A nanobody against a GIY-YIG domain-containing protein

A phenylalanine on a beta strand marked the site on this target, a GIY-YIG domain-containing protein, and both CDR1 and CDR2 of the starting nanobody rested against it. All structures and binding outcomes described here were predicted by computer, and none was measured.

Target sequence: MDDDTVYYVYILETKVKKSGKIKYYTGYTSDLYKRLRQHKENRGAKFCRGKKIKLKYFETHFTRSEAMRRELEIKALTHAEKAKLISTFQNG

Starting nanobody: QLQLVESGGGLVQAGGSMRLSCAASGSLLDSINGWHRQAPGKQRELVAAIDRKGFFIDDSVKGRFTISRDNTKNTVYLQMNSLKVEDTAVYYCARQQRKHTGKDYWGQGTQVTVSS

Co-folded model of the target and the binder:
Amino acid sequence: MDDDTVYYVYILETKVKKSGKIKYYTGYTSDLYKRLRQHKENRGAKFCRGKKIKLKYFETHFTRSEAMRRELEIKALTHAEKAKLISTFQNG
Amino acid sequence: QLQLVESGGGLVQAGGSMRLSCAASGSLLDSINGWHRQAPGKQRELVAAIDRKGFFIDDSVKGRFTISRDNTKNTVYLQMNSLKVEDTAVYYCARQQRKHTGKDYWGQGTQVTVSS
Repeated sequence: MDDDTVYYVYILETKVKKSGKIKYYTGYTSDLYKRLRQHKENRGAKFCRGKKIKLKYFETHFTRSEAMRRELEIKALTHAEKAKLISTFQNG
Repeated sequence: QLQLVESGGGLVQAGGSMRLSCAASGSLLDSINGWHRQAPGKQRELVAAIDRKGFFIDDSVKGRFTISRDNTKNTVYLQMNSLKVEDTAVYYCARQQRKHTGKDYWGQGTQVTVSS
């Protein structure tokens, strides 16, 4: 392929700086590193603004359609189900 | 089965440098390769990852660590500079499926100890 575009579907752990409350954010992007920088600079998703963020999970897809569908699937997971998905990524 | 073997760990003084290697017994193309670390009493955390499109470096080590991959040698490297005591951990390399729906492979881990 002359353009090996890869689409990332990812989960951020967001932590409210004062309370320490943790919630998960799911997104997709064609440039994960740039998107994470945007989130940290409060130019990303509203959900992430004013919070400490950490990348906990990502996967890649060859098409935007697959990534968008997968993002919706992951967004529909409960907090516990997202935590389990993260655990498989971190612990094997 | 794919095997991953880490090397390069050990003891280093703060401010020093160290390079970790992860040799795979098979091709790393079309996979996500990552370095994770686990400090005593803490959860394992992703430090860096690389695939055929690009790479990720966690903010805690940005500017100090770099990740690279040599596909002809089936080897992934983590170059660690300006090491700090808080970088002390067991470092694990991983090969993870693109979709993360299959088996992941992990090395046994290599200890990195940074003394002040």

Numbering runs sequentially along each chain and follows no antibody scheme. The phenylalanine was target F58, met by binder I32 and A49. Each variant made one swap in the current lead, the best nanobody up to that point.

1. D to N at position 51, in CDR2, replaced an aspartate that hydrogen-bonded to target Y8. The variant scored below the starting design, which stayed the lead. It could not be placed reliably on the target. Since the two side chains are nearly the same size, the carboxylate's charge or its ability to accept hydrogen bonds probably mattered.

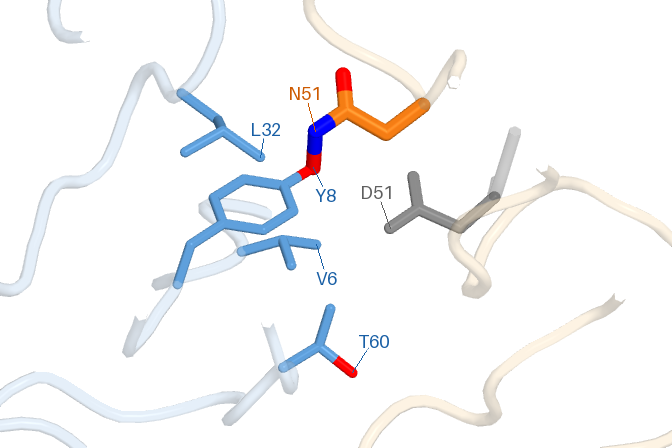
The D to N swap at position 51 near target V6, Y8, L32 and T60, with the old side chain gray, the new one orange and target residues blue. Only one of the repeated predictions is pictured each time, with dashes for its possible hydrogen bonds; the description keeps to bonds found in a majority of the models.

2. In CDR3, R to Y at position 98 changed a residue that lay against target F62. The predicted gain was large, and this became the current lead. The tyrosine packed against target V6, T60 and F62, a largely nonpolar patch that likely suited a ring better than a flexible, charged chain. Binder R52 and K53 also gained hydrogen bonds to the backbone of target D3 and D4, respectively, and the backbone of binder K99 bonded to target T60.

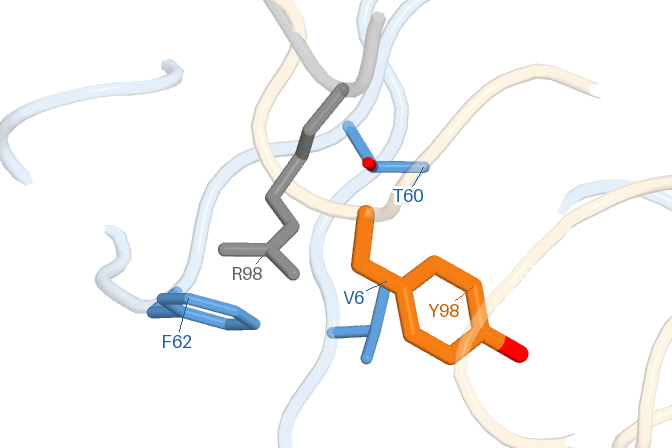
The R to Y swap at position 98, with target V6, T60 and F62.

3. H to K at position 100 replaced a CDR3 histidine that had no lasting contact with the target. This scored above the current lead and was carried forward. The lysine only grazed target E59 and T60, though its charge may have complemented the glutamate. In the framework, binder H36 and L46 gained hydrogen bonds to target Q90 as R44 lost one, and binder K53 lost its bond to target D4.

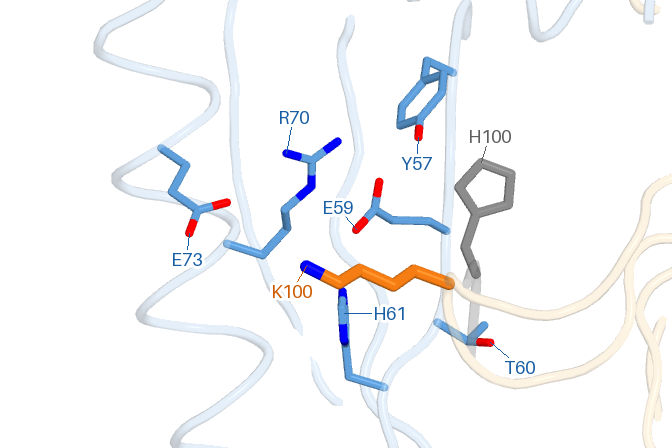
The H to K swap at position 100, with target residues including E59, T60 and E73.

4. G to Q at position 54 added a side chain where CDR2 had just brushed target Y33. A large predicted loss followed, so glycine stayed. The glutamine packed against target Y8 and D31 and hydrogen-bonded to the L32 backbone, but binder I32 lost target Y8, and binder D51 lost both its bond and its packing with target Y33. The added bulk seems to have displaced more useful contacts.

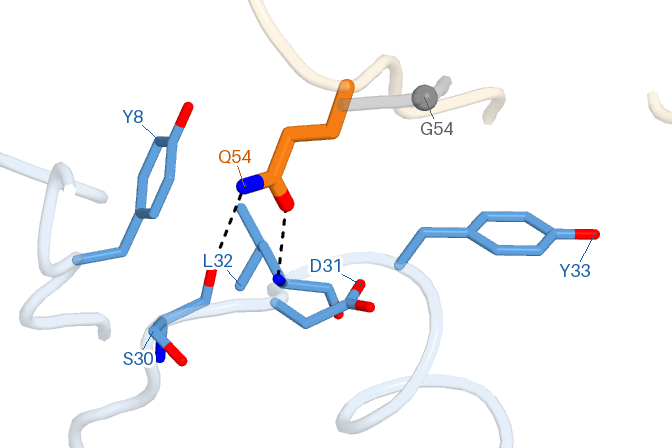
The G to Q swap at position 54, with target Y8 and S30 through Y33.

5. K to A at position 100 trimmed away the lysine that skimmed target E59 and T60. The variant fell far below the current lead and was dropped. Alanine made no persistent contact, while binder H36 lost its packing and L46 its backbone bond with target Q90. Lysine's advantage over both histidine and alanine suggested an electrostatic contribution, which needs no tight packing.

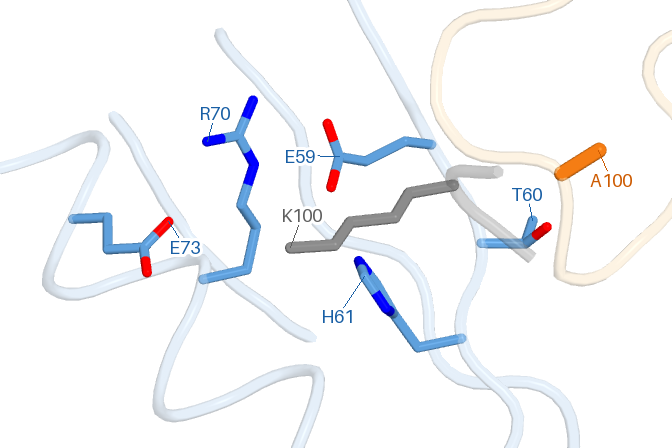
The K to A swap at position 100, with target E59, T60, H61, R70 and E73.

6. Y to R at position 98 put the original arginine in place of the ring lying on target V6, T60 and F62. This brought a large predicted loss, and tyrosine was retained. No dependable binding arrangement emerged. Evidently the lysine now at binder position 100 could not make up for the missing ring.

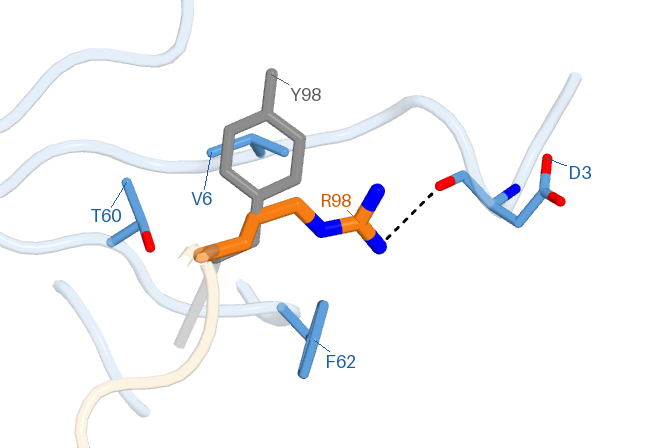
The Y to R swap at position 98, with target D3, V6, T60 and F62.

7. Q to Y at position 96 replaced a CDR3 glutamine that both packed against target F58 and hydrogen-bonded to its backbone. It scored below the current lead and was set aside. The tyrosine reached target F58 and F89 but lacked that bond, and binder K99 lost its backbone bond to target T60. Fresh packing, here and elsewhere, apparently did not repay the lost interactions.

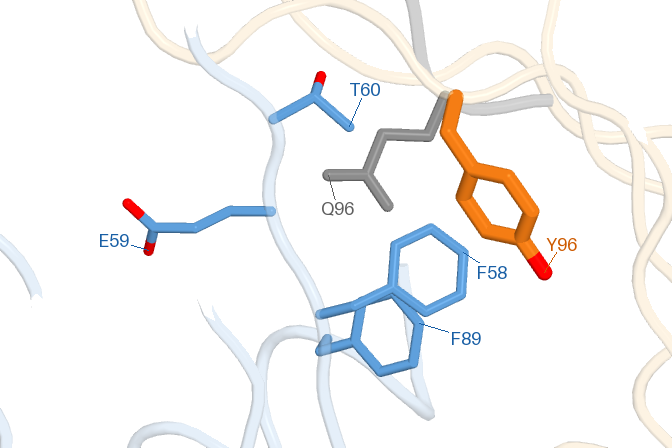
The Q to Y swap at position 96, with target F58, E59, T60 and F89.

8. K to G at position 99 removed a CDR3 side chain that leaned on target F62, at a residue whose backbone hydrogen-bonded to target T60. The result was a predicted gain, and the variant took the lead. Glycine kept part of the bonding to T60 and gave up F62. The contacts did not explain the gain, though a more flexible backbone may have eased strain in the loop.

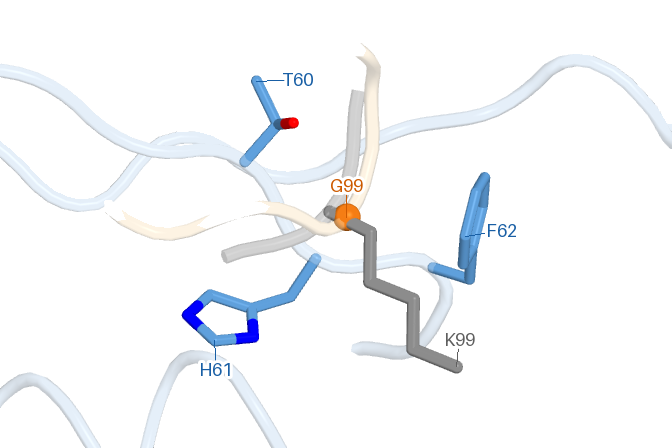
The K to G swap at position 99, with target T60, H61 and F62.

9. F to Y at position 55 added a hydroxyl to a CDR2 ring in glancing contact with target Y33. The prediction was essentially unchanged, and phenylalanine stayed. Tyrosine touched Y33 just as lightly, so the hydroxyl presumably found no useful partner.

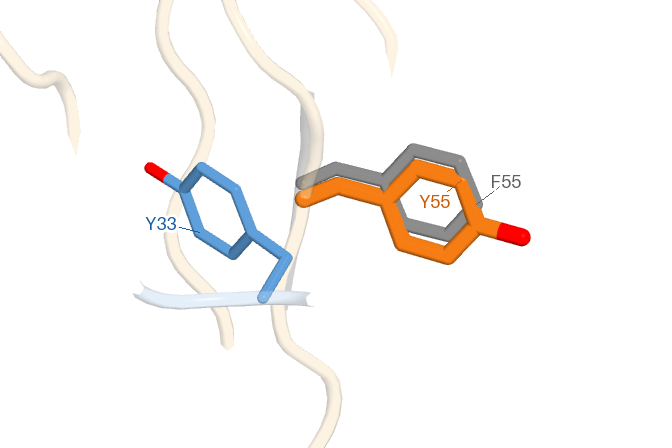
The F to Y swap at position 55, with target Y33.

10. Next door, F to R at position 56 replaced a ring seated against target Y33, L36 and L55. The variant scored far below the current lead and was discarded. Its placement was too uncertain for contacts to be read, but a charged group would likely be costly against so hydrophobic a surface.

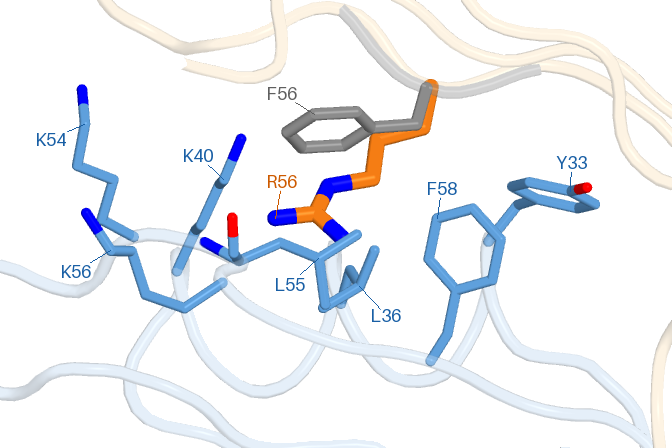
The F to R swap at position 56, laid onto the earlier design's pose, with target residues including Y33, L36 and L55.

11. F to Y at position 56 altered the same ring on target Y33, L36 and L55. This came out about level with the current lead, which was kept. Tyrosine preserved the packing and added a hydrogen bond to the L55 backbone. Losses elsewhere, including the salt bridge from binder E45 to target K54, may have offset that bond.

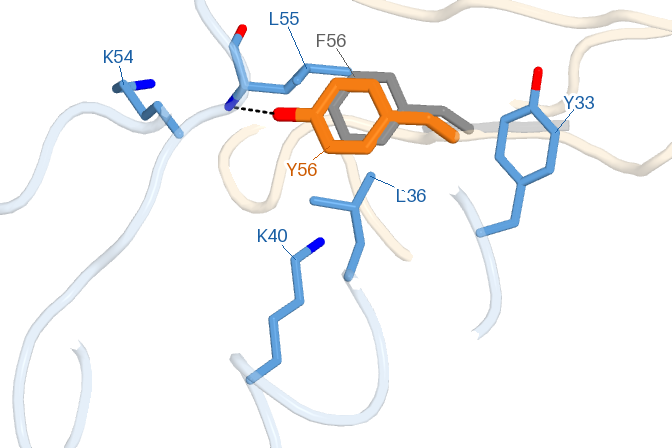
The F to Y swap at position 56, with target Y33, L36, K40, K54 and L55.

12. Y to D at position 98 exchanged the ring covering target V6, T60 and F62 for a short acidic side chain. The predicted loss was large, and the lead stood. The variant had no trustworthy docked position. Aspartate was probably both too small and too polar for this patch.

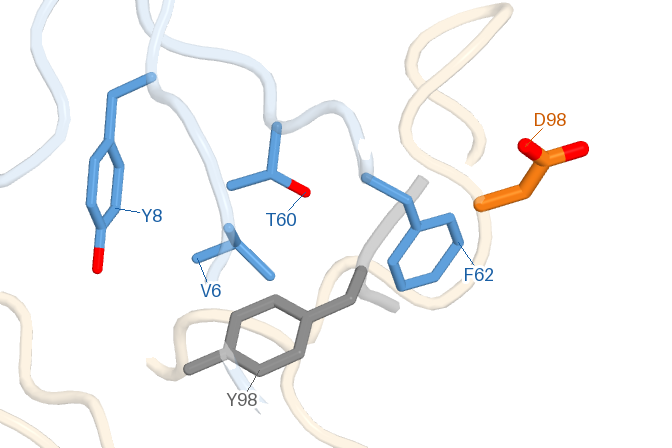
The Y to D swap at position 98, laid onto the earlier design's pose, with target V6, Y8, T60 and F62.

13. K to I at position 103 changed a CDR3 residue resting on target F89. There was no clear predicted gain or loss, and lysine remained. Isoleucine also lay on F89, now joined by binder W106, while binder H36 and R44 lost contacts with target Q90 and N91, respectively. The lysine's hydrocarbon stem may already have supplied adequate packing.

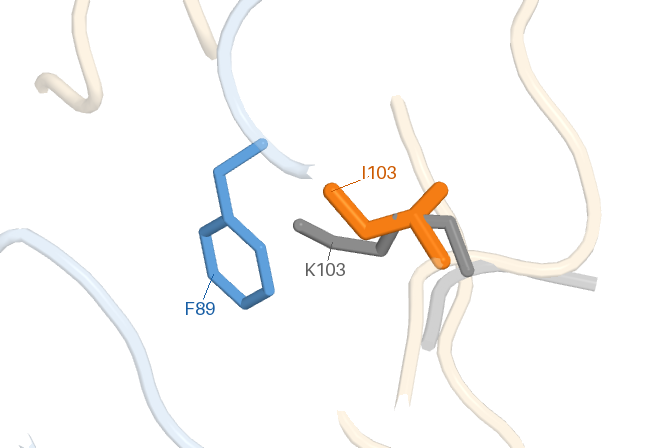
The K to I swap at position 103, with target F89.

14. K to F at position 53 replaced a CDR2 lysine that hydrogen-bonded to the backbone of target V6 and S30 and lay against Y8 and Y33. The variant scored about the same as the current lead and was not adopted. Phenylalanine packed only against V6, and binder R52 lost a bond to the backbone of target D4. The contacts left it unclear why this cost so little.

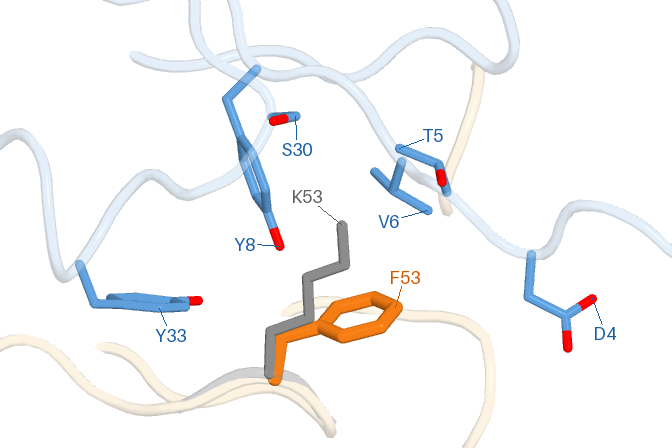
The K to F swap at position 53, with target residues including V6, Y8, S30 and Y33.

15. Q to V at position 96 put a small branched residue where glutamine had met target F58 through packing and a bond to its backbone. The outcome was a predicted loss, so glutamine stayed. Valine kept the packing without the bond, and several other contacts lapsed. That a larger and a smaller replacement both fell short pointed to the hydrogen bond as the likely common cause.

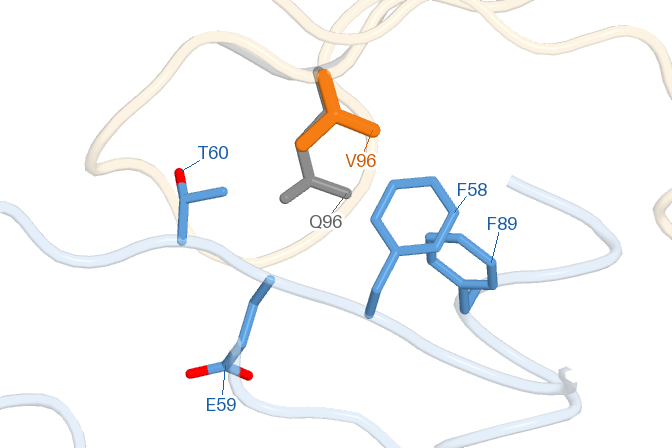
The Q to V swap at position 96, with target F58, E59, T60 and F89.

16. Y to I at position 98 substituted an aliphatic side chain for the ring on target V6, T60 and F62. It scored below the current lead and was not kept. Isoleucine held V6 and F62 but missed T60, and binder I32 and K53 both lost contact with target Y8. The drop was milder than with arginine or aspartate, suggesting that nonpolar character helped and the ring's reach added more.

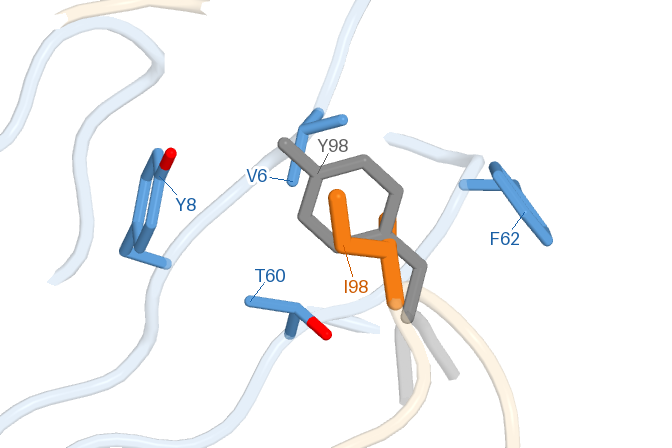
The Y to I swap at position 98, with target V6, Y8, T60 and F62.

The best design overall was variant 8, carrying R to Y at position 98, K to G at position 99 and H to K at position 100. It scored far above the starting nanobody, and its interface was predicted with confidence.

Final nanobody: QLQLVESGGGLVQAGGSMRLSCAASGSLLDSINGWHRQAPGKQRELVAAIDRKGFFIDDSVKGRFTISRDNTKNTVYLQMNSLKVEDTAVYYCARQQYGKTGKDYWGQGTQVTVSS

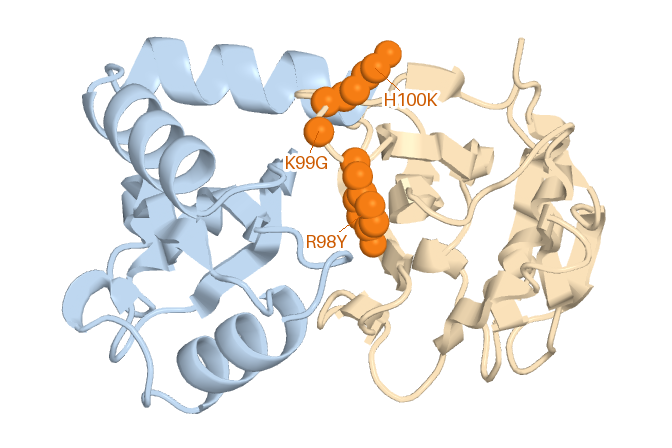
The whole final complex, with the target pale blue, the binder pale orange and the side chains that differ from the start as orange spheres.

Against this target, the predictions favored aromatic rings on two patches: binder Y98 on target V6, T60 and F62, and phenylalanine or tyrosine at binder position 56 on target Y33, L36 and L55. They also favored specific polar partners, with binder D51 bonding to target Y8 and Y33 and binder Q96 to the backbone of target F58. Among the residues tried, glycine was preferred at binder positions 54 and 99 and lysine at 100, while 53, 55 and 103 each tolerated the one swap tested. The framework's salt bridges to target K40 and K54 and its contacts with F89 through G92 completed the modelled interface, though those binder residues were never varied. The changes to avoid, by these predictions, were charged residues in place of either ring, added bulk at 54, alanine at 100, and loss of the carboxylate at 51 or the amide at 96.